# Shaping a nanobody against an Aspergillus AA1-like protein

The target is an AA1-like domain-containing protein from Aspergillus, possibly just one domain of it. The nanobody's site combines a partly hydrophobic strand surface with neighboring loops rich in small residues.

Target sequence: MHLSSVLAVALSAPSLTNAVLFHRNPNPALTWQVSNFTYHCSPGGCVYVFSIHGAETKNTPGFTADCLIPNSGKEEEYTQCDNEQVKAKVTPAADFIRNVKVEYSWLQGVTAEFHARGQINITLTDTYFTIPVTEVSGIA

Starting nanobody: QVQLVESGGGLVRTGGSLRLSCAASGSISKLSFTKWYRQAPGLQREWIATIFTPDFVYYASSVEGRFTGSRENEETVYLYLNNLEPEDTAVYYCEVVLLLERRSYWGQGTQVTVSS

Here is the predicted structure of the unmutated complex.
Amino acid sequence: MHLSSVLAVALSAPSLTNAVLFHRNPNPALTWQVSNFTYHCSPGGCVYVFSIHGAETKNTPGFTADCLIPNSGKEEEYTQCDNEQVKAKVTPAADFIRNVKVEYSWLQGVTAEFHARGQINITLTDTYFTIPVTEVSGIA
Amino acid sequence: QVQLVESGGGLVRTGGSLRLSCAASGSISKLSFTKWYRQAPGLQREWIATIFTPDFVYYASSVEGRFTGSRENEETVYLYLNNLEPEDTAVYYCEVVLLLERRSYWGQGTQVTVSS
């Protein structure tokens, strides 16, 4: 009781669990540019390959990445690009239509981590497109 | 320039197993994927497996359930051949595809012979 009550107060989780979650809607004009989008399918599944660029803004650092994203048409998880801060997934939406989701993450300071997310539906014949960024969130 | 070498072929009896490897002379970008093919004498080359990532591997119906592909690291890809039959006798090739560069590399092949 004596040691545990003092230690419990001193070790109370507020300082260890005070990660701050916040969300903000980005400017609707914030977009990422995808280029050289192409794909290859084997029986059973496809892989999608592309380059992506996000210009720096006041609130979001710029980035580039090259991505190789597999998909079987089943449960999908994000795949990390060659830039470890960028991950993507590509899922069927309809015949010849794919939903492309991208998440970009960065650190601000020592402990704050931000995530920006965007998605778009494209046709498989598109080689260039832009992805609107619709969500920015953070854990501080 | 990357050079690929297949190995692990040989003579094995029906029902036997082999492990083929496809080794690169240096690091291959993780933005690449590997395909396996085989060619029996007098036949056209047959696609048998595609390894996009360790978790996304696809097989031709003729080998599904018997062959397993895996990528060990950025330099080596394996194809495990199990329950081999005489019809599996062929030269086995790997191809590494770099889709962004519109380039692929091929090995020279490794012979697999399955005796009854």

All structures and binding changes here are computed predictions, not measurements.

Initially, binder F33 and F52 rest against target H40 and V47, while binder L99 lies across target T38, Y39, H40 and V49. Binder K35 and T50 hydrogen-bond to target H40 and S42, respectively. Each variant applies swaps to the best nanobody so far, called the reference.

## Variant 1

What does S32Y + T53M + L99V, one swap in each binding loop, do?

Result: Predicted affinity falls sharply, and the start remains the reference. There, binder S32 grazes target L68, binder T53 meets target P70, and binder L99 covers the strands. The variant cannot be placed reliably, so crowding by the larger residues and lost reach at 99 are only possibilities.

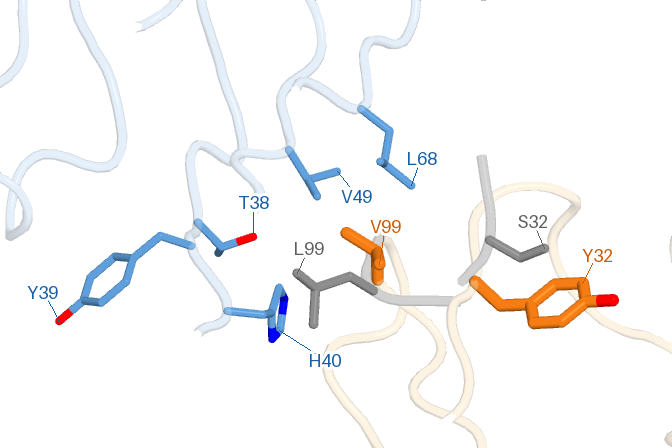
L99V and S32Y, old side chains in gray and new in orange, with target T38, Y39, H40, V49 and L68 in blue. Only one of the repeated predictions is pictured each time, with dashes for its possible hydrogen bonds; the text goes by what most predictions agree on, which may be fewer bonds.

## Variant 2

How does L31P + K35Y + L100R compare?

Result: It is predicted to strengthen binding and becomes the reference. Binder Y35 keeps the hydrogen bond to target H40 and adds contact with S42. Where binder L100 meets target V49, F50 and D66, arginine instead hydrogen-bonds to the backbone of target N36. Binder P31 gives up most of leucine's contact with target D66 through L68. The new interactions may outweigh those losses, though no swap is tested alone.

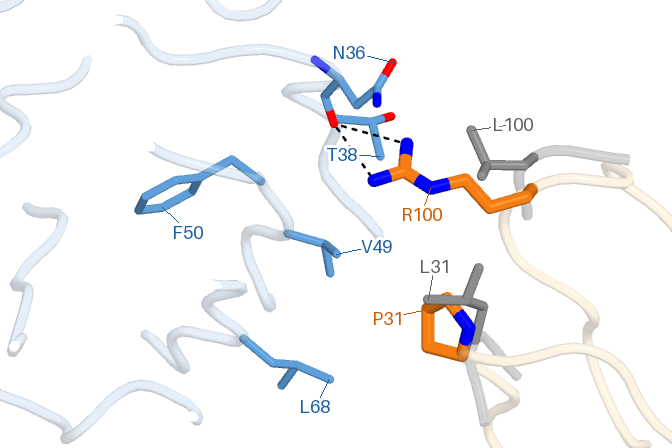
L100R and L31P near target N36, T38, V49, F50 and L68, with the old binder overlaid on the new pose.

## Variant 3

What follows from the more polar pair F33Y + F56N?

Result: Predicted binding is far weaker, and the reference stays. Its F33 sits against target H40, V47 and L68, and its F56 against target P70. No dependable pose emerges, but polar groups plausibly suit these largely nonpolar surfaces poorly.

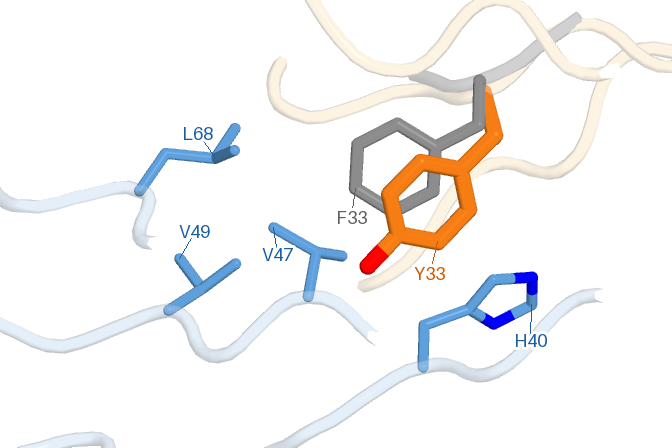
F33Y beside target H40, V47, V49 and L68, with the variant overlaid on the earlier pose.

## Variant 4

Where does P31L + F33I + F56Y land?

Result: It scores far below the reference and is dropped. Binder position 31 regains leucine, position 33 loses its ring beside target V47 and L68, and position 56 gains a hydroxyl near target P70. The new arrangement is too uncertain to show which matters.

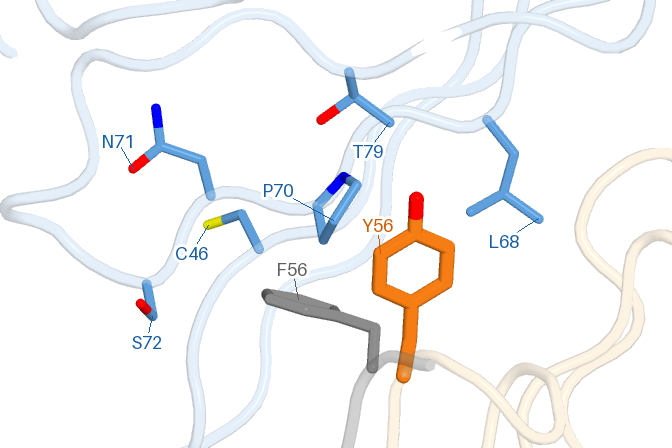
F56Y with target L68, P70, N71 and S72.

## Variant 5

What happens with two adjacent isoleucines, F56I + V57I?

Result: Predicted affinity rises, and both swaps carry forward. Binder I56 leans on target P70 as phenylalanine does, while neither residue at binder position 57 makes lasting target contact. The contacts leave the gain unexplained.

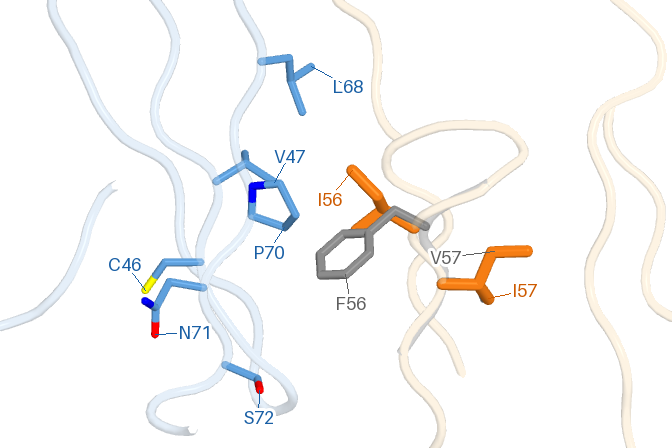
F56I and V57I with target V47, L68, P70 and S72.

## Variant 6

How does the complex respond to the smaller side chains of F52L + Y58F?

Result: The pair is predicted to stabilize the complex, giving a new reference. Binder position 52 keeps target V47 and trades H40 and S42 for L68. Binder position 58 keeps target S72 and trades G44 and G45 for P70. Binder R100 gains a hydrogen bond to target T38, while binder Y35 loses its bond to target H40. Better matching of nonpolar surfaces may explain the improvement.

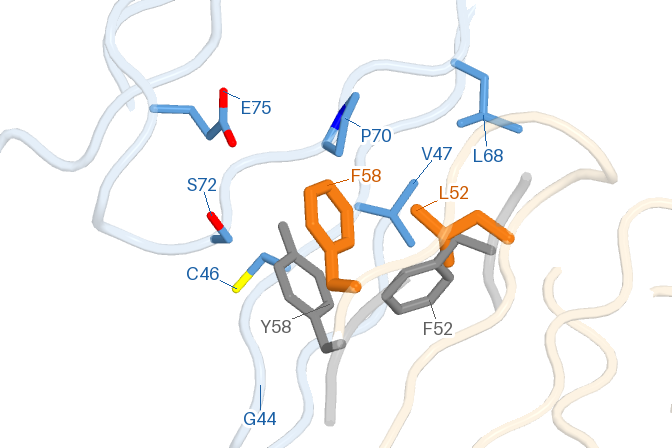
Y58F and F52L among target G44, V47, L68, P70 and S72.

## Variant 7

What is the effect of F33A + T50I?

Result: The swaps are predicted to weaken binding greatly and are discarded. Alanine probably cannot reach target V47 and L68 as binder F33 does, and binder position 50 loses a hydroxyl near target S42. Without a trustworthy pose, both explanations are tentative.

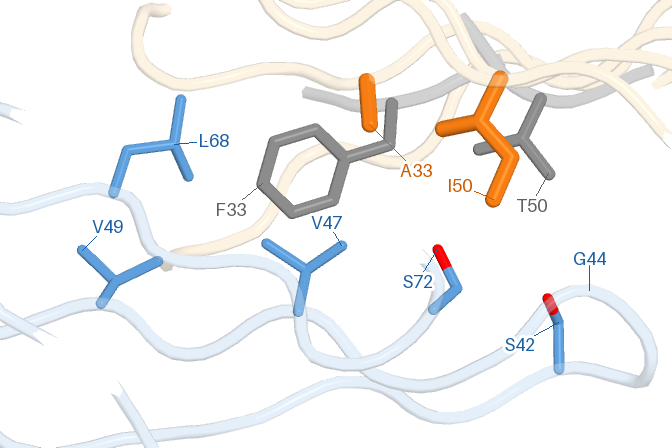
F33A and T50I with target S42, G44, V47 and L68.

## Variant 8

How do two tyrosines, T53Y + R102Y, fare?

Result: Predicted affinity falls steeply, so neither is kept. In the reference, binder T53 only brushes target L68, as binder R102 does target T38. Rigid rings may not fit these margins, but the variant has no reliable placement to check.

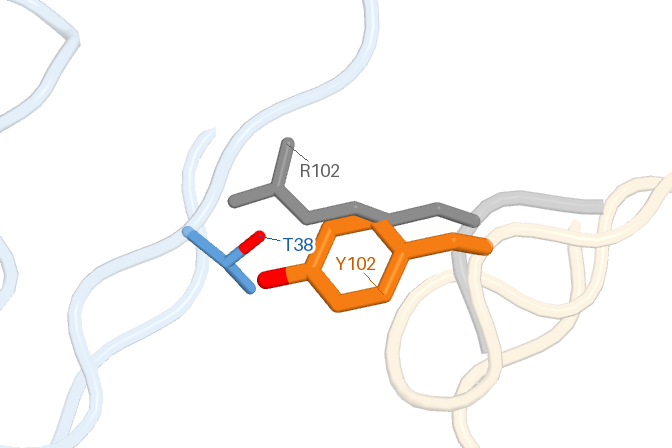
R102Y beside target T38.

## Variant 9

What comes of L52V + F58I + L99N?

Result: The trio is predicted to destabilize the complex greatly, and the reference holds. Binder V52 adds contact with target P70, while binder I58 loses target S72. Binder N99 hydrogen-bonds to target T38 but gives up Y39 and H40, and binder R100 loses its bond to target N36. The new polar bond may not repay leucine's broad packing.

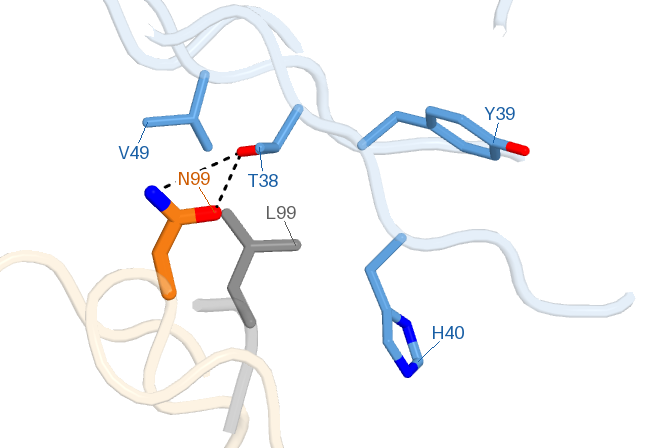
L99N against target T38, Y39, H40 and V49.

## Variant 10

Which way does Y35T + T53D move the prediction?

Result: Predicted binding is much weaker, and the variant is set aside. Binder Y35 covers target H40 and S42, whereas threonine scarcely reaches H40. Binder D53 brings a charge near hydrophobic target L68, which loses contact with binder F33 and L52. Either change could contribute.

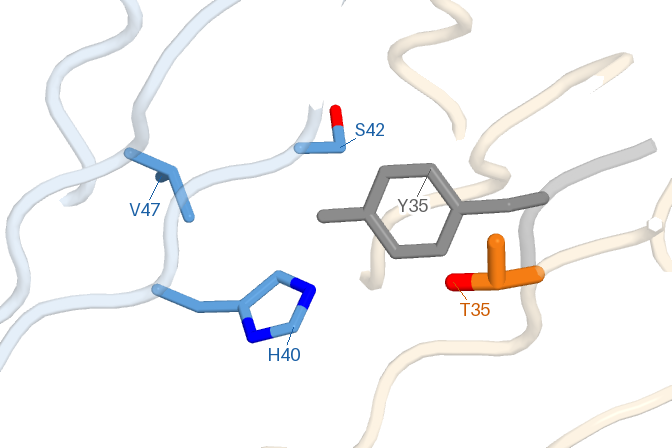
Y35T near target H40, S42 and V47.

## Variant 11

What about Y35H + L52M + I56V?

Result: This variant scores far below the reference, which stays. Binder H35 adds a hydrogen bond to target H40, and binder V56 still meets target P70. However, binder M52 lacks leucine's contact with target L68, binder F58 leaves target P70, and binder L99 leaves target Y39 and H40. The lost packing seems to outweigh the bond.

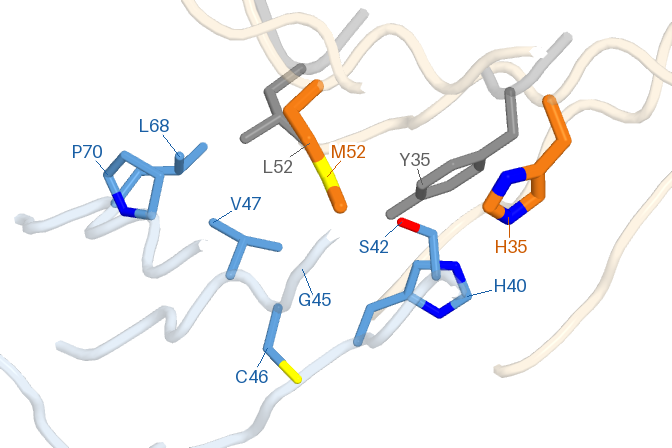
L52M and Y35H with target H40, S42, V47 and L68.

## Variant 12

How does Y35L + F58W + V97T perform?

Result: Predicted affinity falls a long way, and nothing carries forward. Binder W58 spreads beyond target P70 and S72 onto G44, G45, C46 and N71, and binder T97 keeps valine's contact with target H40. Yet binder L35 loses target H40, and binder L52 loses target L68. Wider contact at one position apparently cannot offset the other changes.

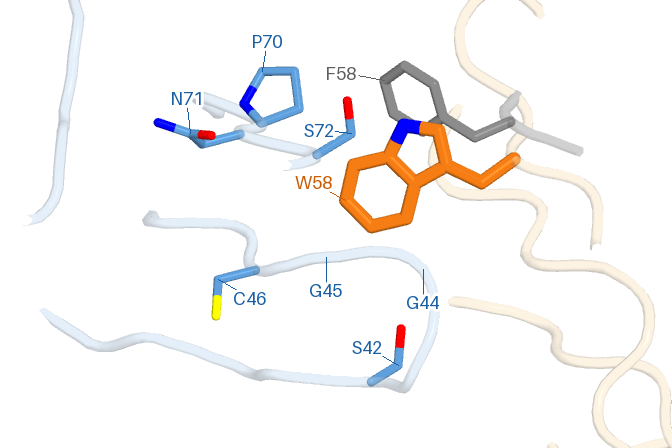
F58W among target G44, G45, C46, P70, N71 and S72.

## Variant 13

What if Y35K + L52F restores two starting residues?

Result: The reversal is predicted to weaken binding severely and is not adopted. Binder K35 hydrogen-bonds to target H40 but lacks tyrosine's packing. Binder F52 and F33 both exchange target L68 for H40, suggesting that covering L68 is more useful in this setting.

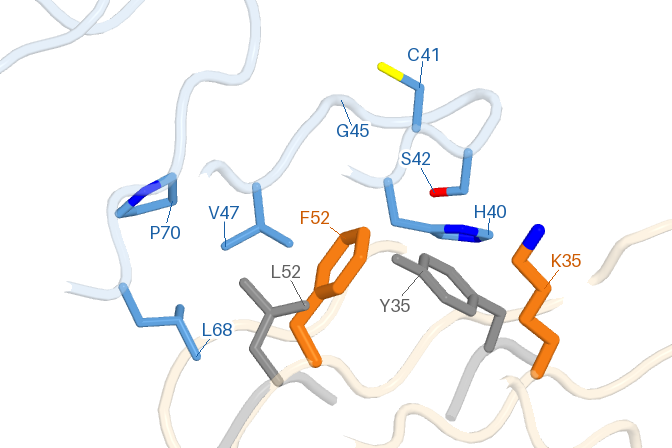
L52F and Y35K near target H40, S42, V47 and L68.

## Variant 14

What does F33I + I56Y + V97L bring?

Result: Predicted binding is far weaker, leaving the reference unchanged. The swaps alter contacts with target V47 and L68, P70, and H40, respectively, and no pose is convincing. Binder I33 and Y56 also occur together in variant 4, so either may fit poorly.

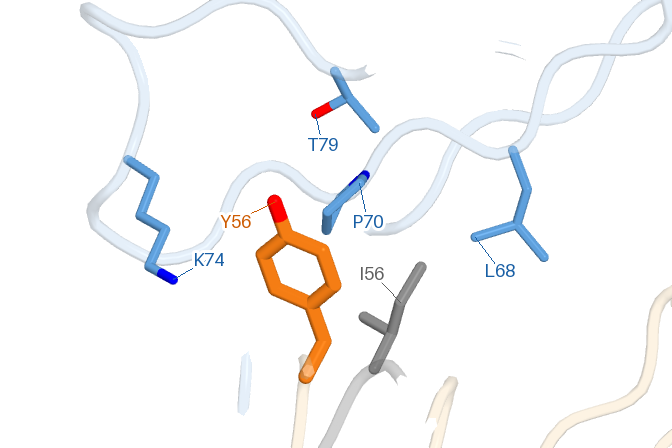
I56Y with target L68, P70, K74 and T79.

## Variant 15

How does T50K + L52F + R100H turn out?

Result: It is predicted to destabilize the complex substantially and is rejected. The pose shifts: binder position 50, previously skimming target S42, hydrogen-bonds to the backbone of target G44 and N71, and binder F52 adds target P70. Binder H100 lacks arginine's bonds to target N36 and T38, while binder Y35 and L99 leave target H40. The new bonds may come at the expense of better contacts.

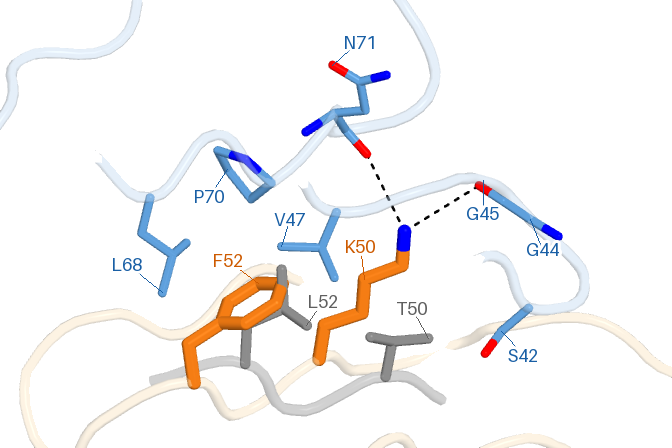
L52F and T50K with target S42, G44, V47, L68, P70 and N71.

## What this target wants

The best design is variant 6, which carries L31P + K35Y + F52L + F56I + V57I + Y58F + L100R. Its predicted binding is far stronger than the start's, with a confidently modelled interface.

Final nanobody: QVQLVESGGGLVRTGGSLRLSCAASGSISKPSFTYWYRQAPGLQREWIATILTPDIIFYASSVEGRFTGSRENEETVYLYLNNLEPEDTAVYYCEVVLLRERRSYWGQGTQVTVSS

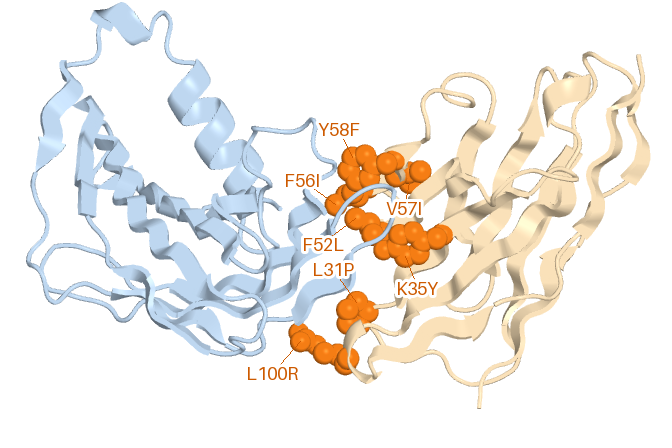
The final complex, with the target pale blue, the binder pale orange and side chains that differ from the start as orange spheres.

The predictions favor a nonpolar center: binder F33 and L52 on target V47 and L68, with binder I56 and F58 on target P70. Around target H40 they favor the binder's aromatic Y35 and aliphatic V97 and L99. At the edges, binder framework residues Y37 and W47 meet target P43, and the long binder R100 donates hydrogen bonds to target N36 and T38.

They disfavor combinations that replace binder F33, Y35 or L99, put bulk or charge at binder position 53, or gain hydrogen bonds at the cost of central packing. Because every swap is tested alongside others, these preferences for individual positions remain inferences.